# Reading a nanobody interface with enterobactin synthase component D

The starting design is a 114-residue nanobody that sits against strands, loops and a helical stretch of enterobactin synthase component D from a Deltaproteobacteria bacterium. All structures and binding effects here are computed, not measured.

Target: MAGLGLKKEIKGVGIDLESFSRSVDFKIRRHVCVDSELEWLESLPTKQANRALRIIFSAKESIFKCIYPGTKTYLTFKDAAVSVNETEKNFKFIIFKSFPGIIQQGFPHGGRYSEMDKMLLTSVYI

Starting design: QVQLVETGGGLVQPGGSLRLSCTASGFIAGDDFMTWYRQAPGKQRELVAVIFSGSSKPNYTDSVRGRFTISRDNTKNMVYLQMNSLKPEDTAVYYCNVMAEISWGQGTQVTVSS

Backbone model:
Amino acid sequence: MAGLGLKKEIKGVGIDLESFSRSVDFKIRRHVCVDSELEWLESLPTKQANRALRIIFSAKESIFKCIYPGTKTYLTFKDAAVSVNETEKNFKFIIFKSFPGIIQQGFPHGGRYSEMDKMLLTSVYI
Amino acid sequence: QVQLVETGGGLVQPGGSLRLSCTASGFIAGDDFMTWYRQAPGKQRELVAVIFSGSSKPNYTDSVRGRFTISRDNTKNMVYLQMNSLKPEDTAVYYCNVMAEISWGQGTQVTVSS
């Protein structure tokens, strides 16, 4: 039934705007991040790790905003995993839950981020 | 287009072990996900395990955590799923996926039965 699933595309958008002017308590990484994301943060110097955490957080907020209208379900931060490409200023993500007609668990989708005037913008389309 | 071939399934008694293999043709980038799914008759395909090609820390669904291990060999473009302590509810066709491929392979049948 793979062909049937491909005929039914779900289109959604999520956007999140964060200020780098606000400090973020790095302790929240334990609530926001899955193990692969924690591994990435641990590989970075302190300032870069704090920035990376902010990107992951904003990406997950965009993901949740993208899928909430169709699912009406609150997801936790650990329901998503994000892989950031800092060179291209984009990311890939998966969700660990399926919502038929909207998103299949484990299927990767893309997002982008940009930084301007101490603001971080993330966006997701599905 | 990436081609996926799953092997290693079979019939096993509860408590037994199997190792599934997935051969992927083509290049696997460091930020790509490598996944195993399964589908039991009459059920939706569900995620089992996922690992980024550049990460050593996999993610698992709760039902398999501690029993299954996903791993990869990037030099051979292979993904593995080591399945231990198998239960009848693990019976399904298992599929791998890499780089969000739209098409699926044939899968490999795992049957756990006394």

Numbering is sequential along each chain, not by an antibody scheme. The binder's CDR2 faces target D35, S36 and E39, its CDR1 lies by target K92, and framework residues Y37 and L47 meet the target loop around Q105 and G106. Each mutant carries binder swaps and is compared with the reference, the best design so far.

## E101->Q

Q: Binder E101, in CDR3, only grazes target F107. What does removing its charge do?

A: Predicted affinity is about the same, and the reference stays. Q101 makes no steady target contact, so its charge seems to matter little in this design.

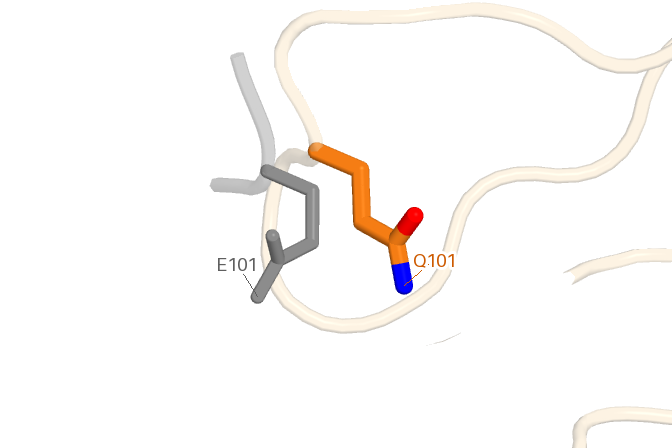
E101->Q, with no target residue close enough to draw; close-ups show old side chains in gray, new ones in orange and target residues in blue. In every panel, a dashed line is a polar contact in that particular model; some don't hold up in repeat predictions, and the text doesn't count them.

## S55->T + E101->Y

Q: Binder S55, in CDR2, hydrogen-bonds to target E39, while E101 brushes target F107. How do two larger side chains fare?

A: Computed binding goes down, so neither swap is kept. The mutant has no reliable pose, and the loss cannot be assigned to either swap.

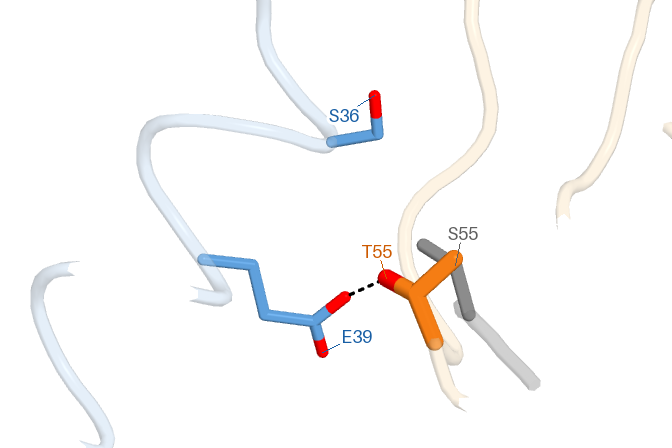
S55->T with target S36 and E39.

## I102->W

Q: Binder I102, in CDR3, has no lasting contact with the target. Does tryptophan make a difference?

A: The two designs are about level by the score, and the reference stands. W102 finds no steady partner either, which suggests that the extra bulk goes unused.

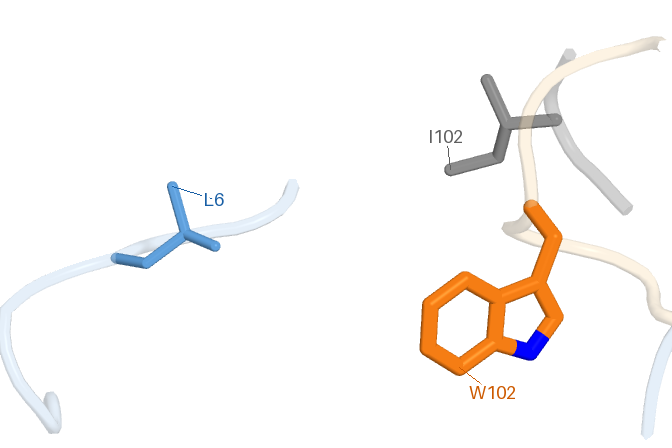
I102->W with target L6.

## F33->L + T35->S

Q: In binder CDR1, F33 rests against target K92, F93, I94 and P108, and T35 skims target G106. What follows when both shrink?

A: This mutant is expected to be a stronger binder and becomes the reference. L33 keeps only target P108, and S35 has no steady contact. Elsewhere, binder F52 trades target S36 for I94, and binder R65 gains a salt bridge to target D35. Smaller side chains may let the nanobody settle differently, though neither swap can be credited separately.

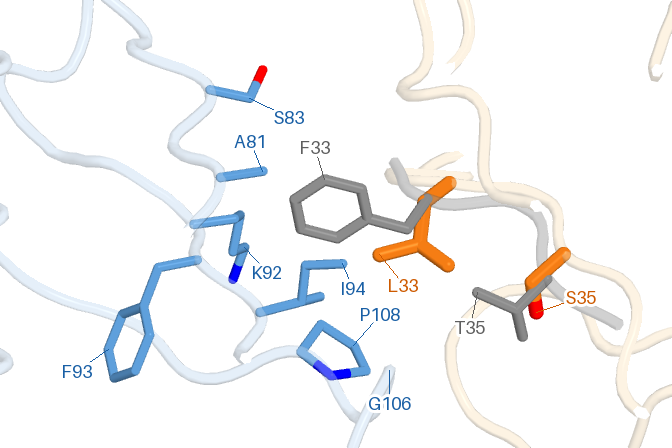
F33->L + T35->S with target residues including K92, I94, G106 and P108.

## F52->Y

Q: Binder F52, in CDR2, now lies on target A81, S83 and I94. What is the effect of adding a hydroxyl?

A: Predicted affinity is far lower, and F52 stays. No dependable pose emerges. This largely nonpolar strand surface may offer the hydroxyl neither room nor a suitable partner.

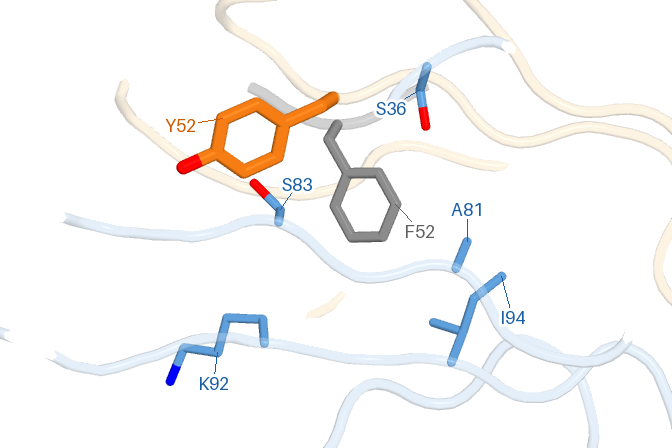
F52->Y, overlaid on the reference pose, with target residues including A81, S83 and I94.

## F52->L + N59->K

Q: Binder F52 covers target A81, S83 and I94. N59, also in CDR2, touches target V34 and F96 and hydrogen-bonds to target S36. How do leucine and lysine compare?

A: The pair is far inferior by the score and is dropped. Its placement is uncertain. Losing a flat ring could hurt, as could putting a charge beside nonpolar residues, but the effects cannot be separated.

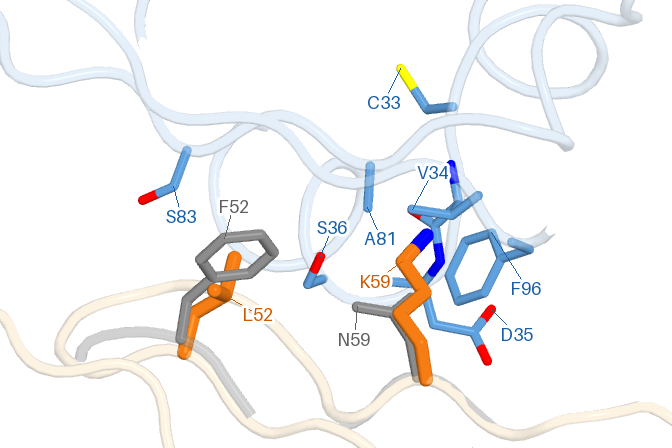
F52->L + N59->K, overlaid on the reference pose, with target residues including V34, S36, S83 and F96.

## K57->R

Q: Binder K57, in CDR2, lies along target D35, S36 and E39, and also has a backbone hydrogen bond with E39. What does another positive side chain do?

A: Computed binding hardly moves, so the reference keeps K57. R57 gains a salt bridge to target E42 but leaves target S36, changes that may offset each other here.

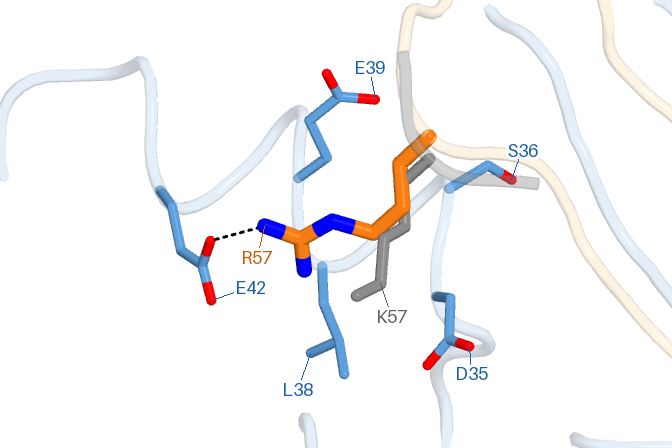
K57->R with target D35, S36, L38, E39 and E42.

## D32->F + S56->G

Q: Binder D32, in CDR1, now only brushes target K92. S56, in CDR2, has both backbone and side-chain hydrogen bonds to target E39. What happens when one grows and the other shrinks?

A: The mutant is expected to be a much weaker binder and is set aside. It has no trustworthy pose. Glycine removes a hydroxyl suited to the target's carboxylate, but the new phenylalanine could equally be responsible.

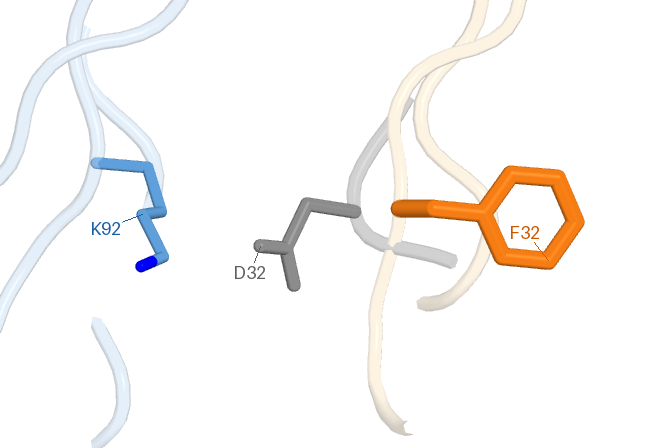
D32->F, overlaid on the reference pose, with target K92.

## F52->M + S56->R

Q: Binder F52 sits on target A81, S83 and I94, and S56 hydrogen-bonds to target E39. How do long, flexible replacements perform?

A: Computed binding goes down sharply, leaving the reference unchanged. No pose is reliable. Methionine may fit less well than a ring, or arginine may be too large despite its complementary charge.

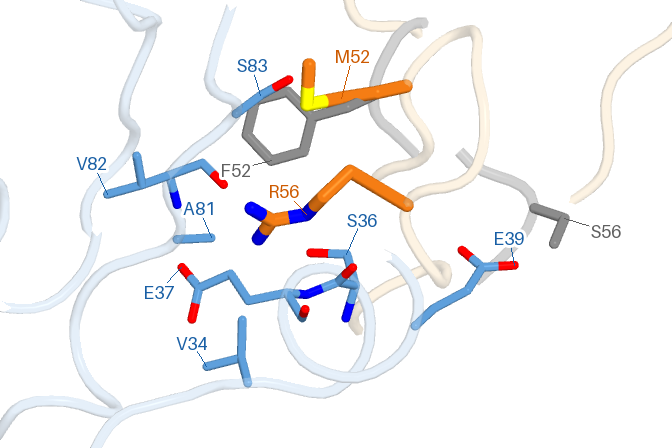
F52->M + S56->R, overlaid on the reference pose, with target residues including S36, E39, A81 and S83.

## N59->I

Q: Binder N59 contacts nonpolar target V34 and F96 while hydrogen-bonding to target S36. What does isoleucine do here?

A: Predicted affinity is much lower, so N59 is retained. The mutant cannot be placed with confidence. The site probably needs asparagine's compact amide, whose hydrogen bonding isoleucine cannot supply and the earlier lysine would not closely mimic.

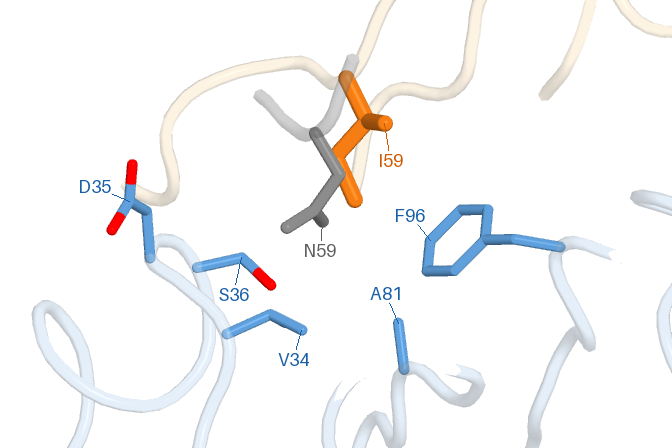
N59->I with target V34, D35, S36, A81 and F96.

## A100->G

Q: Binder A100, in CDR3, presses against target F107 and P108. What comes of deleting its methyl group?

A: The mutant is far superior by the score and becomes the reference. G100 itself only grazes those residues, but binder Y37 and W104 both gain packing against target F107. Removing the methyl probably gives these framework aromatics better access to the target's ring.

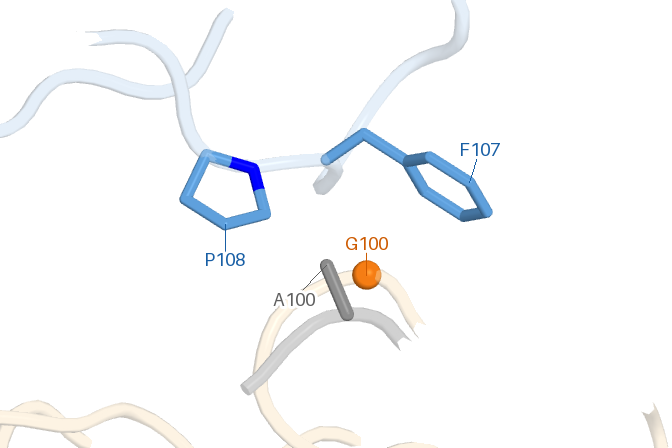
A100->G with target F107 and P108.

## K57->R with G100 in place

Q: Binder K57 still lies against target D35, S36 and E39. How does arginine fare in the current reference?

A: Predicted affinity is higher, and R57 is carried forward. It keeps target D35 and E39, including the backbone hydrogen bond, and forms a salt bridge with target E42. Arginine's broad positive group plausibly suits this acidic helix. The same contacts appeared before, however, so they do not explain why it helps only now.

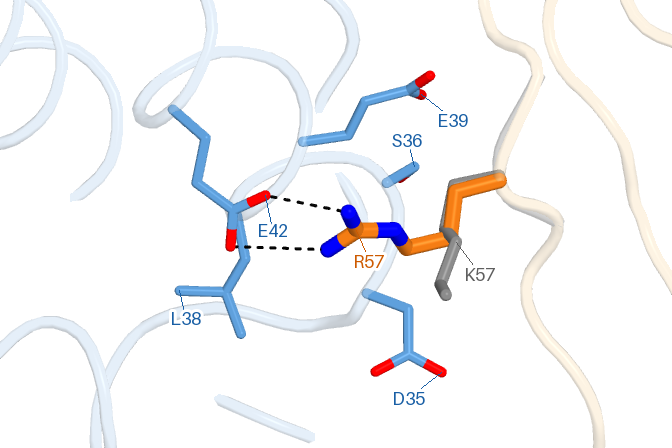
K57->R with target D35, S36, L38, E39 and E42.

## S55->T + R57->Q

Q: Binder S55 hydrogen-bonds to target E39, and R57 pairs with target E42 while touching D35 and E39. What do threonine and a neutral amide do?

A: A much weaker binder is expected, and both swaps are discarded. T55 only skims target E39. Q57 picks up target S36 but lacks the salt bridge, and binder D31 loses a hydrogen bond to target N85. The lost polar contacts probably matter, though each swap's share is unknown.

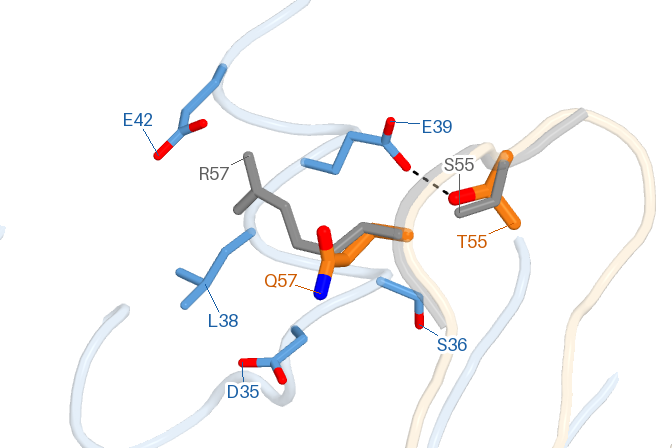
S55->T + R57->Q with target D35, S36, L38, E39 and E42.

## S55->E

Q: The hydroxyl of binder S55 bonds to target E39. What happens with glutamate in its place?

A: Computed binding goes down, and S55 stays. E55 has no steady target contact, plausibly because like charges repel. Binder D31 also loses its hydrogen bond to target N85 and salt bridge to target K92, and binder L33 leaves target P108. Alongside the threonine mutants, this suggests a preference for a small, unbranched hydrogen-bond donor.

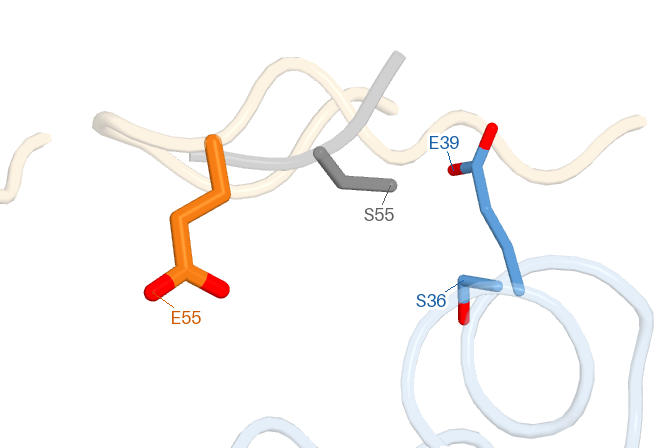
S55->E with target S36 and E39.

## M99->W + E101->Y

Q: In binder CDR3, M99 rests on target K92 and P108, and E101 grazes target F107. How do two aromatics compare?

A: Predicted affinity is far lower, so the reference holds. W99 keeps only target K92, Y101 still just brushes target F107, and binder D31 loses its bond to target N85. The rings add no new packing, and either might disturb the fit.

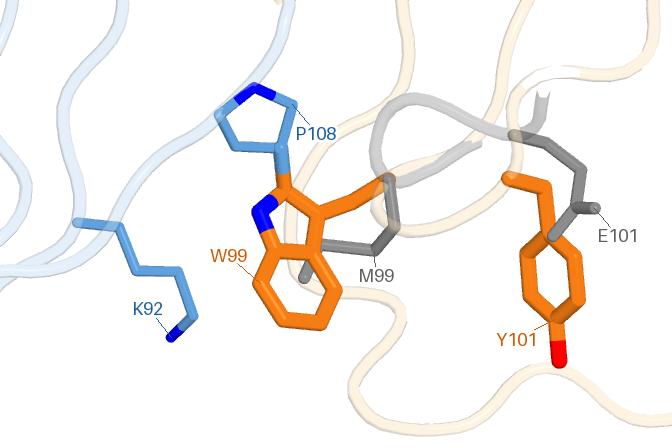
M99->W + E101->Y with target K92 and P108.

## S35->T + P58->A

Q: Binder S35 has no steady target contact, and P58, in CDR2, lightly touches target D35. What follows from restoring threonine and replacing the proline?

A: This mutant is far inferior by the score and is not kept. T35 skims target G106, A58 skims target S36, and binder R57 gains target S36 and W40. Meanwhile, binder D31 loses its salt bridge to target K92, Y37 its packing on target F107, and S55 its bond to target E39. Either swap could be shifting the interface.

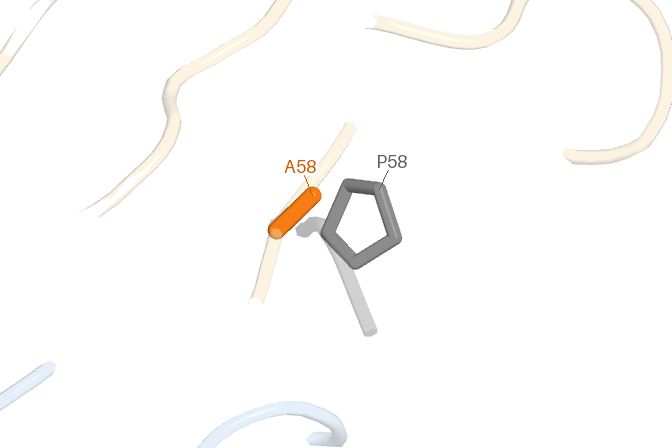
P58->A, with no target residue close enough to draw.

## P58->A

Q: Binder P58 makes only glancing contact with target D35. What does alanine do on its own?

A: Computed binding falls steeply, so P58 remains; this swap needs no change at binder position 35 to do harm. A58 grazes target D35 and S36, and binder R57 again gains target S36 and W40. Binder S55 loses its bond to target E39, D31 its bond to target N85, and L33 its contact with target P108. Proline's rigid backbone probably holds CDR2 in shape.

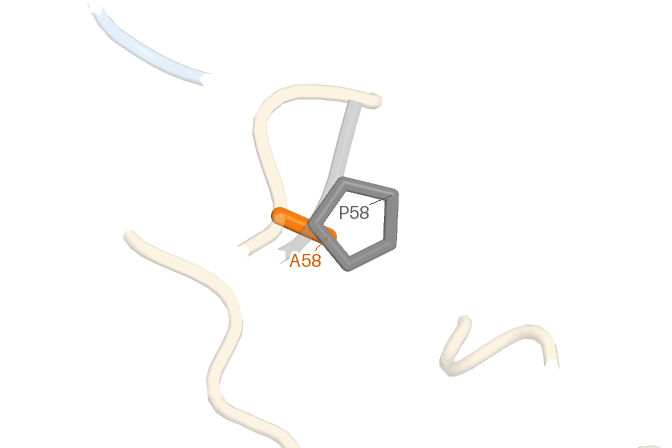
P58->A, with no target residue close enough to draw.

## E101->Q in the current reference

Q: Binder E101 still only brushes target F107. What does glutamine do in this setting?

A: The mutant is expected to be a weaker binder, and E101 stays. Q101 touches target F107 just as lightly, but binder L33 and M99 both lose target P108. The effect seems indirect, and the residue's own contacts do not explain why this swap was neutral earlier.

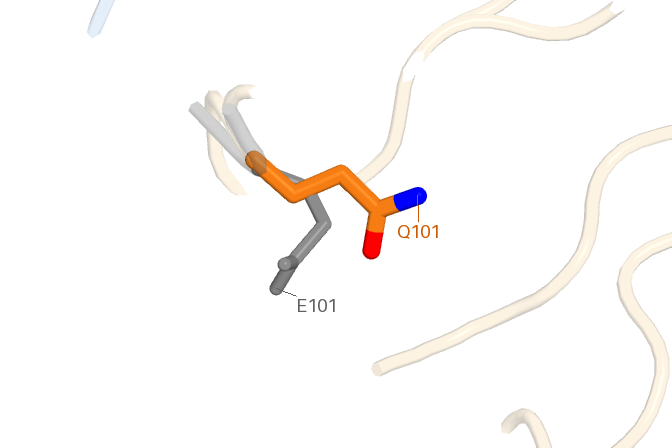
E101->Q, with no target residue close enough to draw.

## The best design and what the target wants

The best design carries F33->L + T35->S + K57->R + A100->G. It has a confidently modelled interface and far higher predicted affinity than the start.

Final design: QVQLVETGGGLVQPGGSLRLSCTASGFIAGDDLMSWYRQAPGKQRELVAVIFSGSSRPNYTDSVRGRFTISRDNTKNMVYLQMNSLKPEDTAVYYCNVMGEISWGQGTQVTVSS

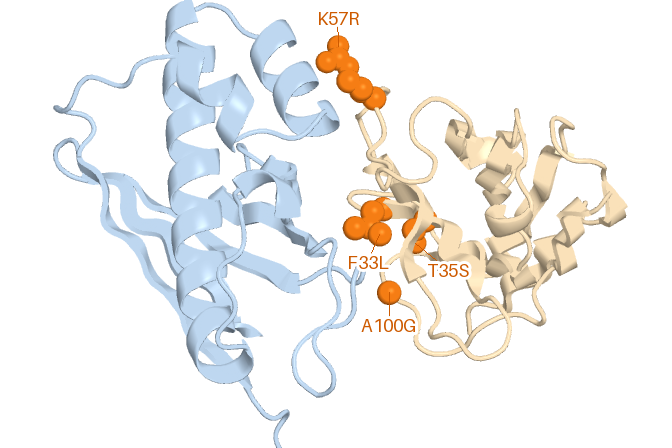
The final complex, with the target in pale blue, the binder in pale orange and side chains that differ from the start as orange spheres.

At the target's acidic helix, the predictions favor small hydroxyls at binder positions 55 and 56 for target E39, although S56 was never swapped alone. They also favor arginine at 57 for target E42, given G100, and proline at 58. Binder N59 supplies hydrogen bonds to target D35 and S36, while R65 pairs with target D35.

On the target's strands, they favor phenylalanine at binder position 52, against target A81, S83 and I94. Binder D31 adds polar contacts with target N85 and K92.

At the target loop from Q105 to P108, they favor making room. Glycine at binder position 100 appears to let Y37 and W104 reach target F107, while L47 holds target Q105 and G106, and L33 and M99 meet target P108. Binder L33 and S35 are supported only as a pair.

The predictions argue against tyrosine at binder position 52, negative charge at 55, isoleucine at 59, alanine at 58, and paired aromatics at 99 and 101. They also favor keeping binder E101 in the final design, despite its slight contact with the target.